# Editing a minibinder against PqqA binding protein

The target is PqqA binding protein from Hyphomicrobiales.

Target sequence: MSGEAPPLSPAVVPRLPRGVRFSRDEARGRFVLLAPERILEPDEIAVEILRRIDGEATLGEIVDQLARDFAAPREEVAADVEEFLRGLNEKGMIEL

Starting binder: QLIGLSKAAKERLARTMYRRVKNGRPLPPSPPYGPEMIASVYNSKLSEEQKAELIAALEKADEEFRRRQ

Computed backbone of the complex, before any changes:
Amino acid sequence: MSGEAPPLSPAVVPRLPRGVRFSRDEARGRFVLLAPERILEPDEIAVEILRRIDGEATLGEIVDQLARDFAAPREEVAADVEEFLRGLNEKGMIEL
Amino acid sequence: QLIGLSKAAKERLARTMYRRVKNGRPLPPSPPYGPEMIASVYNSKLSEEQKAELIAALEKADEEFRRRQ
């Protein structure tokens, strides 16, 4: 288990699994990621990533949009987004 | 239960935005310019002067974004 996992393909299409929803909590005015036994509160940067997960956009397209919007180097955005998505995937909150 | 980019990733983003401000480049007109980005700046390794400079630039960019709406 040593060594780093290979990068995700830019062609991968992230999607929320059945039973997981990204939704606005109107009472608090914040977004939440709802799952059957837990509620996760994404920070606003994670919200920007999650907003672009529609089951049709590829990882590459999502990274392109975020790099433009954050005014950040694409390769750094790609690594950061991938790390975030892998963390969610380990929690069962995203399919890759 | 809070989820997000790692602390390191948020600090990299803050430094990147600071570099653009310091070099006279505009921040893009699209968010994210809200409380979590502000908190990330405060938690960064930037000096207090650098933090104040970046926060002022983020507030200006947010105002410009809202004015265009």

All structures and binding changes here are computed predictions, not laboratory measurements.

## Step 1: Gly4 to Pro, Pro32 to Lys

Q: Is this variant predicted to bind more tightly or loosely than the incumbent, the best binder so far?

A: More loosely, so the starting design stays. Proline stiffens one binder loop while lysine frees and charges another, but neither design has a reliable placement on the target to explain the loss.

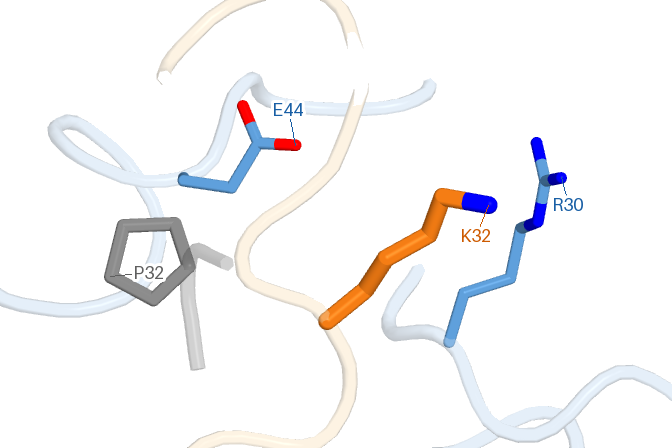
Pro32 to Lys with target Arg30 and Glu44, showing the old side chain gray, the new orange and target residues blue. These views use one predicted model apiece and draw its polar contacts as dashes; only those that persist from model to model count as bonds in the text.

## Step 2: Gln1 to Asn, Lys10 to Arg, Glu36 to Asn

Q: Is predicted binding better after these edits, or not?

A: It is about the same, and they are dropped. The strand edit keeps an amide, one helix edit keeps a positive charge, and the other removes a negative one. Placement remains uncertain.

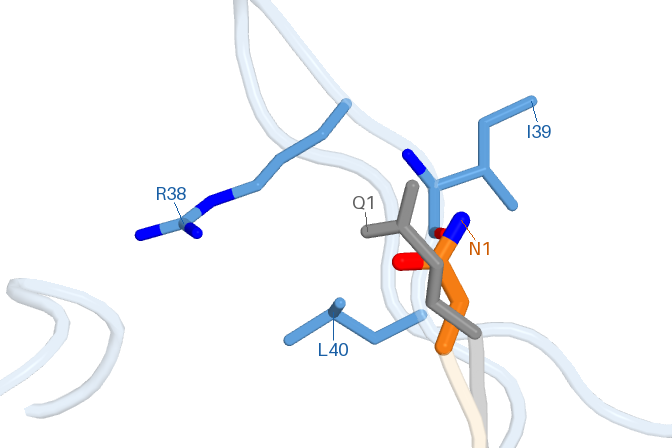
Gln1 to Asn with target Arg38, Ile39 and Leu40.

## Step 3: Arg12 to Leu, Leu13 to Asp

Q: What's the verdict on this pair?

A: Unfavorable: weaker predicted binding. The binder's first helix loses a positive charge and gains a negative one, which may suit this acidic target poorly, though no dependable contacts confirm that.

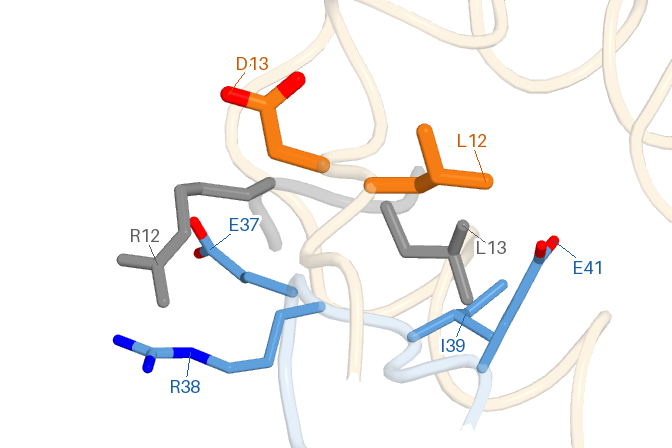
Arg12 to Leu and Leu13 to Asp with target Glu37, Arg38, Ile39 and Glu41.

## Step 4: Pro28 to Arg

Q: Does computed binding rise after this edit?

A: No, it falls. Proline may help shape this binder loop, but without a settled pose the cause is unclear.

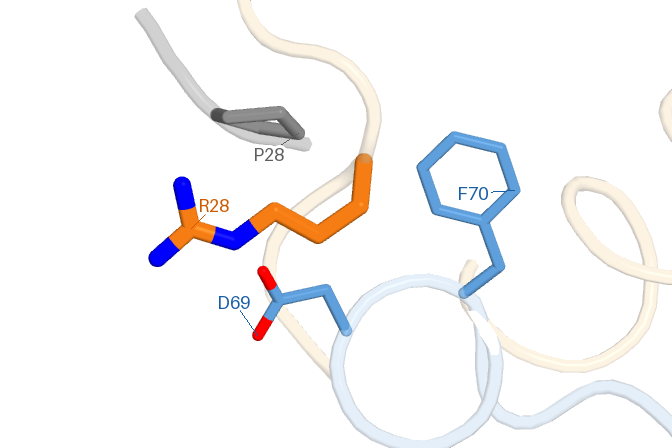
Pro28 to Arg with target Asp69 and Phe70.

## Step 5: Ile3 to Phe, Leu13 to Ser, Pro35 to Arg

Q: In short, what is the expected effect of these edits?

A: They are expected to diminish binding. The binder's strand gains bulk, its first helix loses a hydrophobic side chain and its second gains a charge. Their effects cannot be separated.

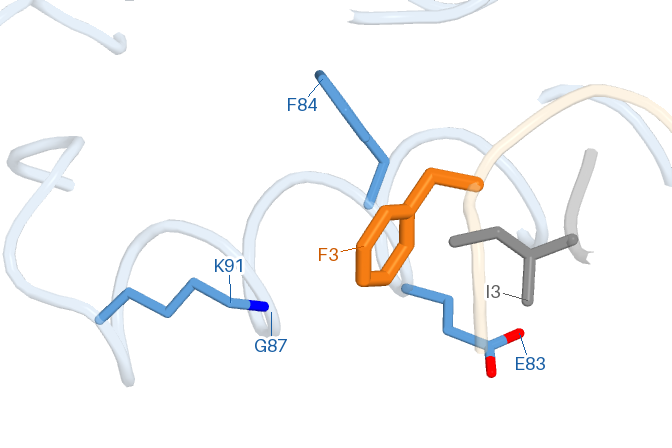
Ile3 to Phe with target Glu83, Phe84, Gly87 and Lys91.

## Step 6: Arg20 to Tyr

Q: Should I expect this edit to boost binding?

A: No, expect little change. An aromatic ring replaces a charge in the binder's first helix without settling the pose, and the incumbent stays.

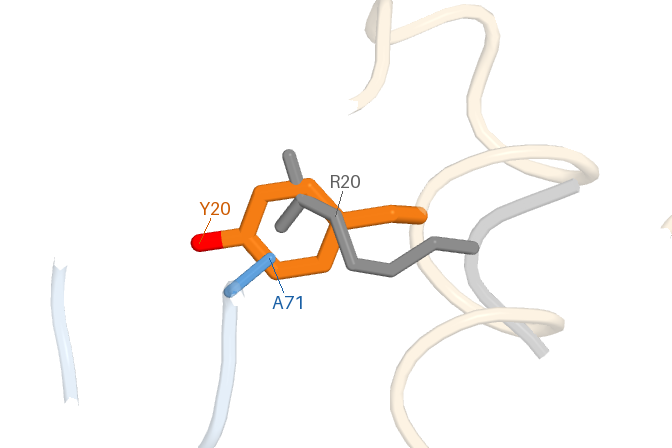
Arg20 to Tyr with target Ala71.

## Step 7: Gln1 to Val, Ile3 to Tyr, Pro32 to Arg

Q: Is this variant a tighter or a looser binder in the model?

A: Looser. Valine and tyrosine both generally suit strands, yet with the loop arginine they yield no trustworthy pose, leaving the decline unexplained.

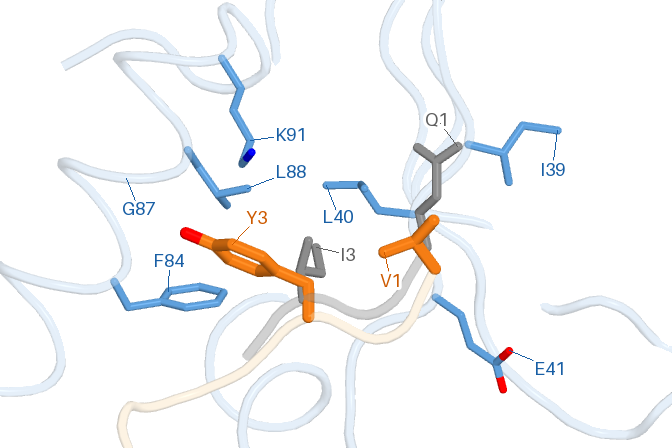
Ile3 to Tyr and Gln1 to Val with target Leu40, Glu41, Phe84 and Lys91.

## Step 8: Leu5 to Ser

Q: Is predicted binding better after this edit, or not?

A: It's worse. This binder loop probably benefits from a hydrophobic side chain, although neither version offers reliable contacts to check.

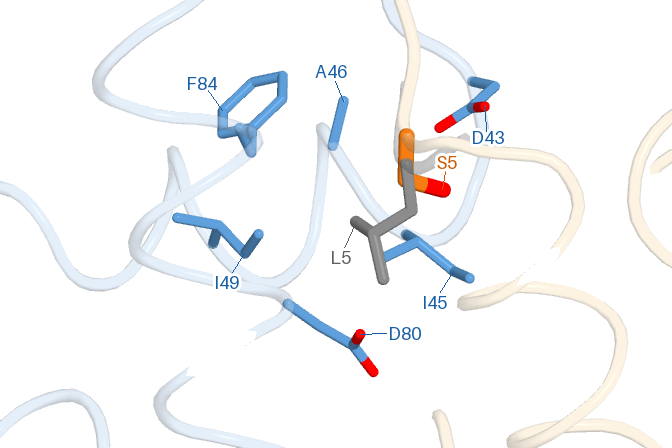
Leu5 to Ser with target Ile45, Asp80 and Phe84.

## Step 9: Leu2 to Arg, Thr16 to Asn, Pro32 to Ala

Q: What's the verdict on these three?

A: Favorable: stronger predicted binding, making this the incumbent. A credible pose now appears. Binder Arg2, in the strand, grazes target Glu41 and Asp43. In the first helix, binder Asn16 rests on target Pro73 and hydrogen-bonds to target Glu76, while the binder's loop residue Ala32 lies against target Phe70. Charge pairing, the amide bond and a compact loop residue could each help, but none is tested alone.

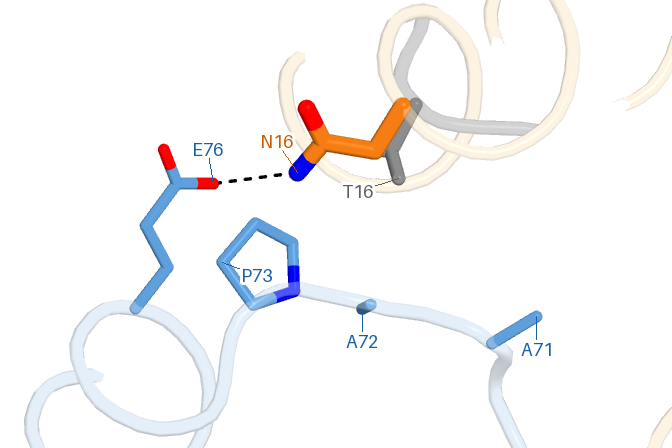
Thr16 to Asn with target Ala71, Ala72, Pro73 and Glu76.

## Step 10: Ile3 to Tyr, Ala32 to Gln, Gly34 to Asn

Q: Does computed binding rise after these edits?

A: No, it falls, and the pose becomes uncertain. In the incumbent, Ile3 nestles against target Leu40, Pro42 and Phe84, its backbone pairing with target Glu41 and Asp43. Binder Ala32 touches target Phe70, and binder Gly34 makes a backbone hydrogen bond to target Glu44. All three replacements are larger, so crowding is plausible.

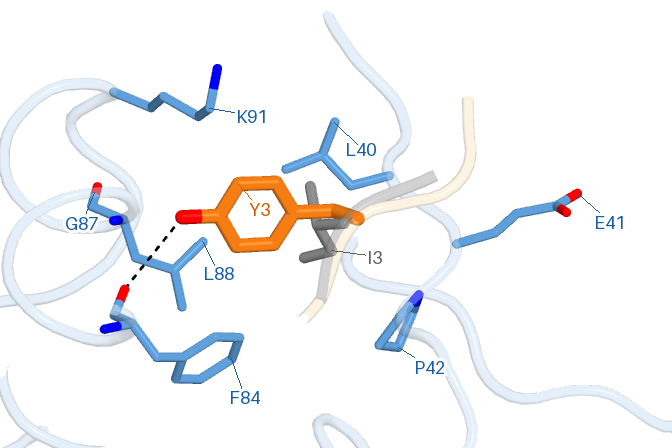
Ile3 to Tyr with target Leu40, Pro42 and Phe84.

## Step 11: Arg20 to His

Q: Briefly, what is the expected effect of this edit?

A: It is expected to enhance binding, and it is kept. Both side chains lean on target Ala71, so the local contact does not explain the gain. Elsewhere, binder Lys10 gains a salt bridge to target Glu44 and binder Pro31 meets target Arg51, suggesting a subtle reseating. Tyrosine made little difference on the starting design, so a ring alone may not suffice.

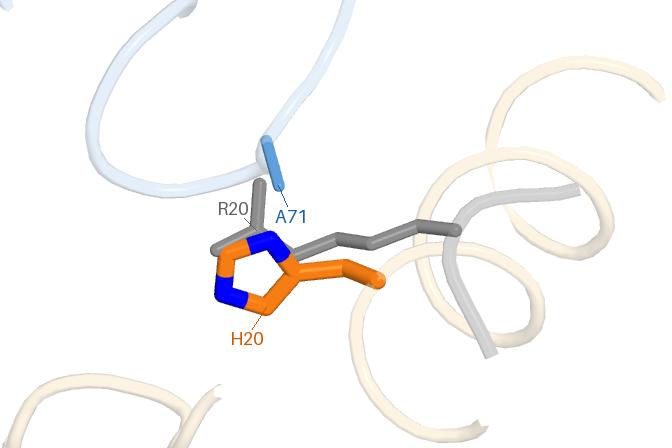
Arg20 to His with target Ala71.

## Step 12: Lys10 to Leu, Pro31 to Ile

Q: Should I expect this pair to boost binding?

A: No, expect a steep decline, with no reliable pose. Binder Lys10 lies against target Asp43 and Ile45 and forms salt bridges with target Asp43 and Glu44, which leucine cannot do. Replacing the binder's Pro31 may also disturb the loop's contact with target Arg51.

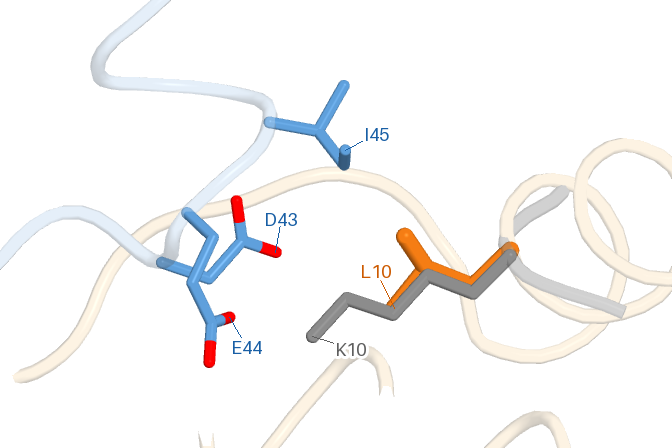
Lys10 to Leu with target Asp43, Glu44 and Ile45.

## Step 13: Glu36 to Ser

Q: Is this variant predicted to be a tighter or a looser binder?

A: Neither; it roughly matches the incumbent, which stays. From the binder's second helix, glutamate only brushes target Gly29, Arg30 and Glu44, and serine brushes just the last. The position appears peripheral.

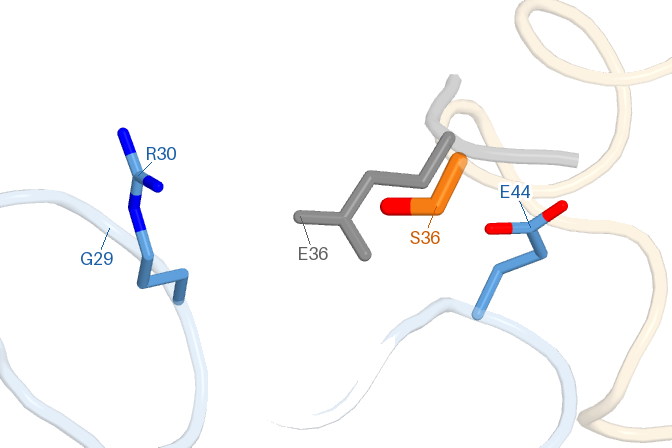
Glu36 to Ser with target Gly29, Arg30 and Glu44.

## Step 14: Ile3 to Asn

Q: Is predicted binding better after this edit, or not?

A: It's worse. Asparagine keeps the backbone pairing and the contact with target Leu40, and adds a hydrogen bond to target Lys91. However, it gives up target Pro42 and Phe84, while binder Gln1 loses its hold on target Leu40 and Glu41. One polar bond apparently cannot replace a snug hydrophobic fit.

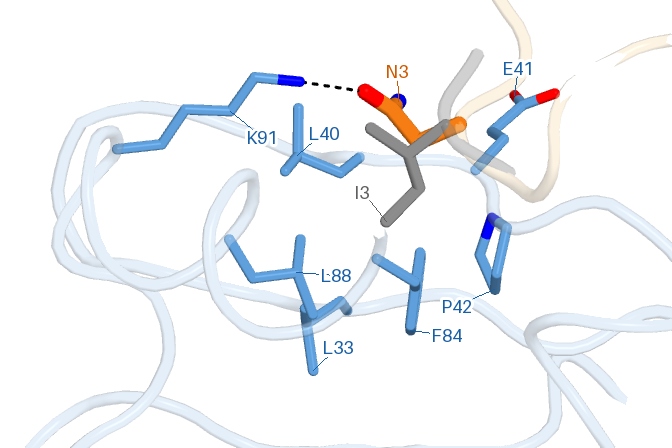
Ile3 to Asn with target Leu40, Pro42, Phe84 and Lys91.

## Step 15: Ile3 to Phe, Lys10 to Val

Q: What's the verdict on this pair?

A: Very unfavorable: much weaker predicted binding and no dependable pose. Valine cannot reproduce lysine's salt bridges with target Asp43 and Glu44, and phenylalanine may be too bulky for isoleucine's niche by target Leu40, Pro42 and Phe84. Either or both could be responsible.

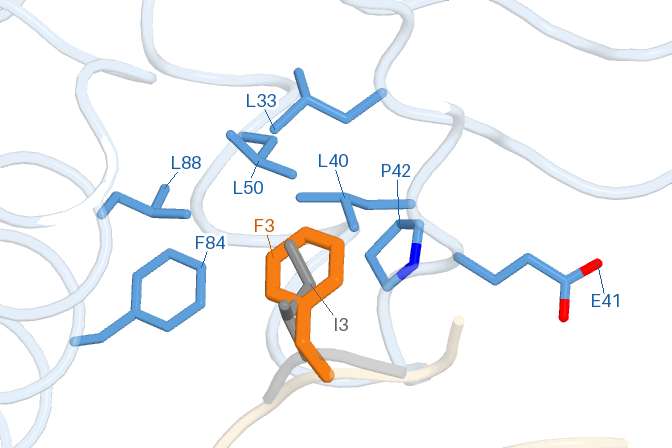
Ile3 to Phe with target Leu40, Pro42 and Phe84.

## Step 16: Lys10 to Glu

Q: Does computed binding rise after this edit?

A: No, it falls. A negative charge now sits beside target Asp43 and Glu44, replacing salt bridges with likely repulsion. Binder Tyr33 and Glu36 gain contacts with target Asp69 and Glu44 respectively, while binder Ala32 leaves target Phe70. This lone edit supports a preference for positive charge here, consistent with the leucine, valine and arginine variants.

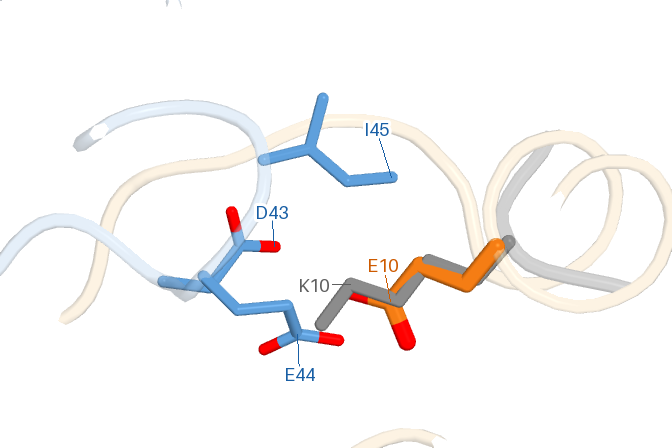
Lys10 to Glu with target Asp43, Glu44 and Ile45.

## Step 17: Leu13 to Tyr, Asn43 to Lys

Q: What is the expected effect of this pair?

A: It is expected to enhance binding greatly, and both edits are kept. Binder Tyr13 retains leucine's contacts with target Ile45 and Phe70, reaches target Ala72 and Val77, and hydrogen-bonds to target Asp80. A large ring with a polar tip seems to suit this hydrophobic patch with its acidic rim.

Binder position 43, in the second helix, makes no lasting contact with either side chain. Tyrosine is thus the likelier contributor, though it is not isolated. Meanwhile, binder Ala32 and Tyr33 settle on target Asp69, Ala32 leaves target Phe70, and binder Asn16 loses its bond to target Glu76.

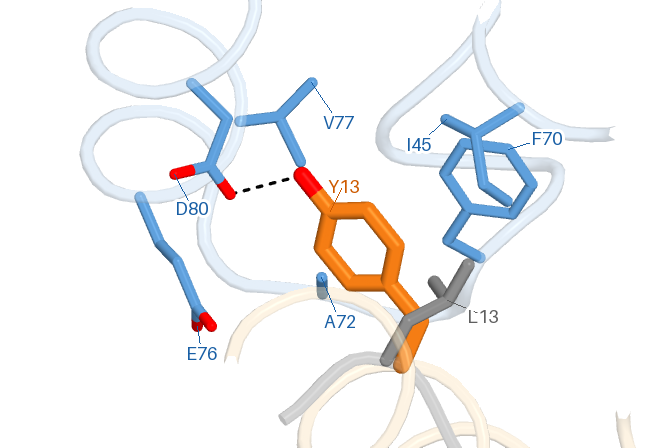
Leu13 to Tyr with target Ile45, Phe70, Ala72, Val77 and Asp80.

## Step 18: Gln1 to Glu

Q: Should I expect this edit to boost binding?

A: No, expect little change, so it is not kept. Glutamate adds salt bridges to target Arg38 and Lys91 and keeps the contacts with target Leu40 and Glu41, but loses a backbone bond to target Ile39. Charge pairs at a chain end may be too exposed to add much.

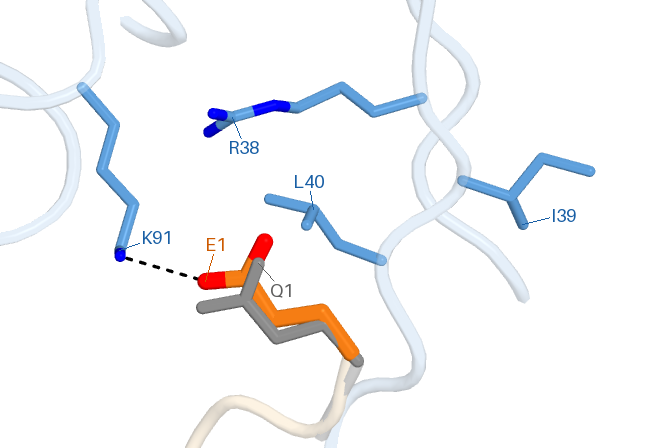
Gln1 to Glu with target Arg38, Ile39, Leu40 and Lys91.

## What the target wants

The best design comes from step 17 and is predicted to bind far better than the start, with a well-defined interface. It carries Leu2 to Arg, Leu13 to Tyr, Thr16 to Asn, Arg20 to His, Pro32 to Ala and Asn43 to Lys.

Final binder: QRIGLSKAAKERYARNMYRHVKNGRPLPPSPAYGPEMIASVYKSKLSEEQKAELIAALEKADEEFRRRQ

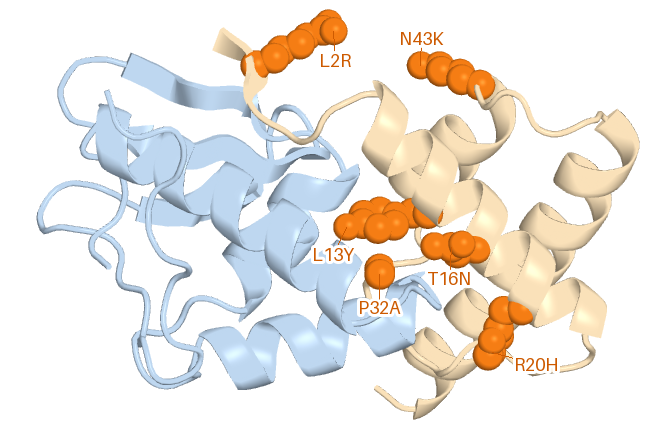
The final complex, target pale blue and binder pale orange, with side chains that differ from the start as orange spheres.

The predictions favor a binder strand whose backbone pairs with target Ile39, Glu41 and Asp43, with a medium-sized hydrophobic residue, Ile3, against target Leu40, Pro42 and Phe84. Binder Leu5 extends that packing to target Ile45.

In the first helix, they favor positive charges facing acids: binder Lys10 by target Asp43 and Glu44, and binder Arg12 by target Glu76 and Asp80. Between these, binder Tyr13 covers the hydrophobic patch and bonds to target Asp80. Farther along, binder Met17 meets target Phe70, and histidine is preferred at binder position 20, beside target Ala71.

The binder loop from Ser30 to Tyr33 rests on target Glu48, Arg51 and Asp69, and seems best served by a small residue at position 32. Binder Met37 and Ser40, never edited, add contacts around target Glu44.

The predictions disfavor asparagine at binder position 3, serine at 5, glutamate at 10 and arginine at 28. Aromatic rings at binder position 3, hydrophobic residues at 10, small polar ones at 13 and long ones at 32 also look risky, though they appear only in combined edits.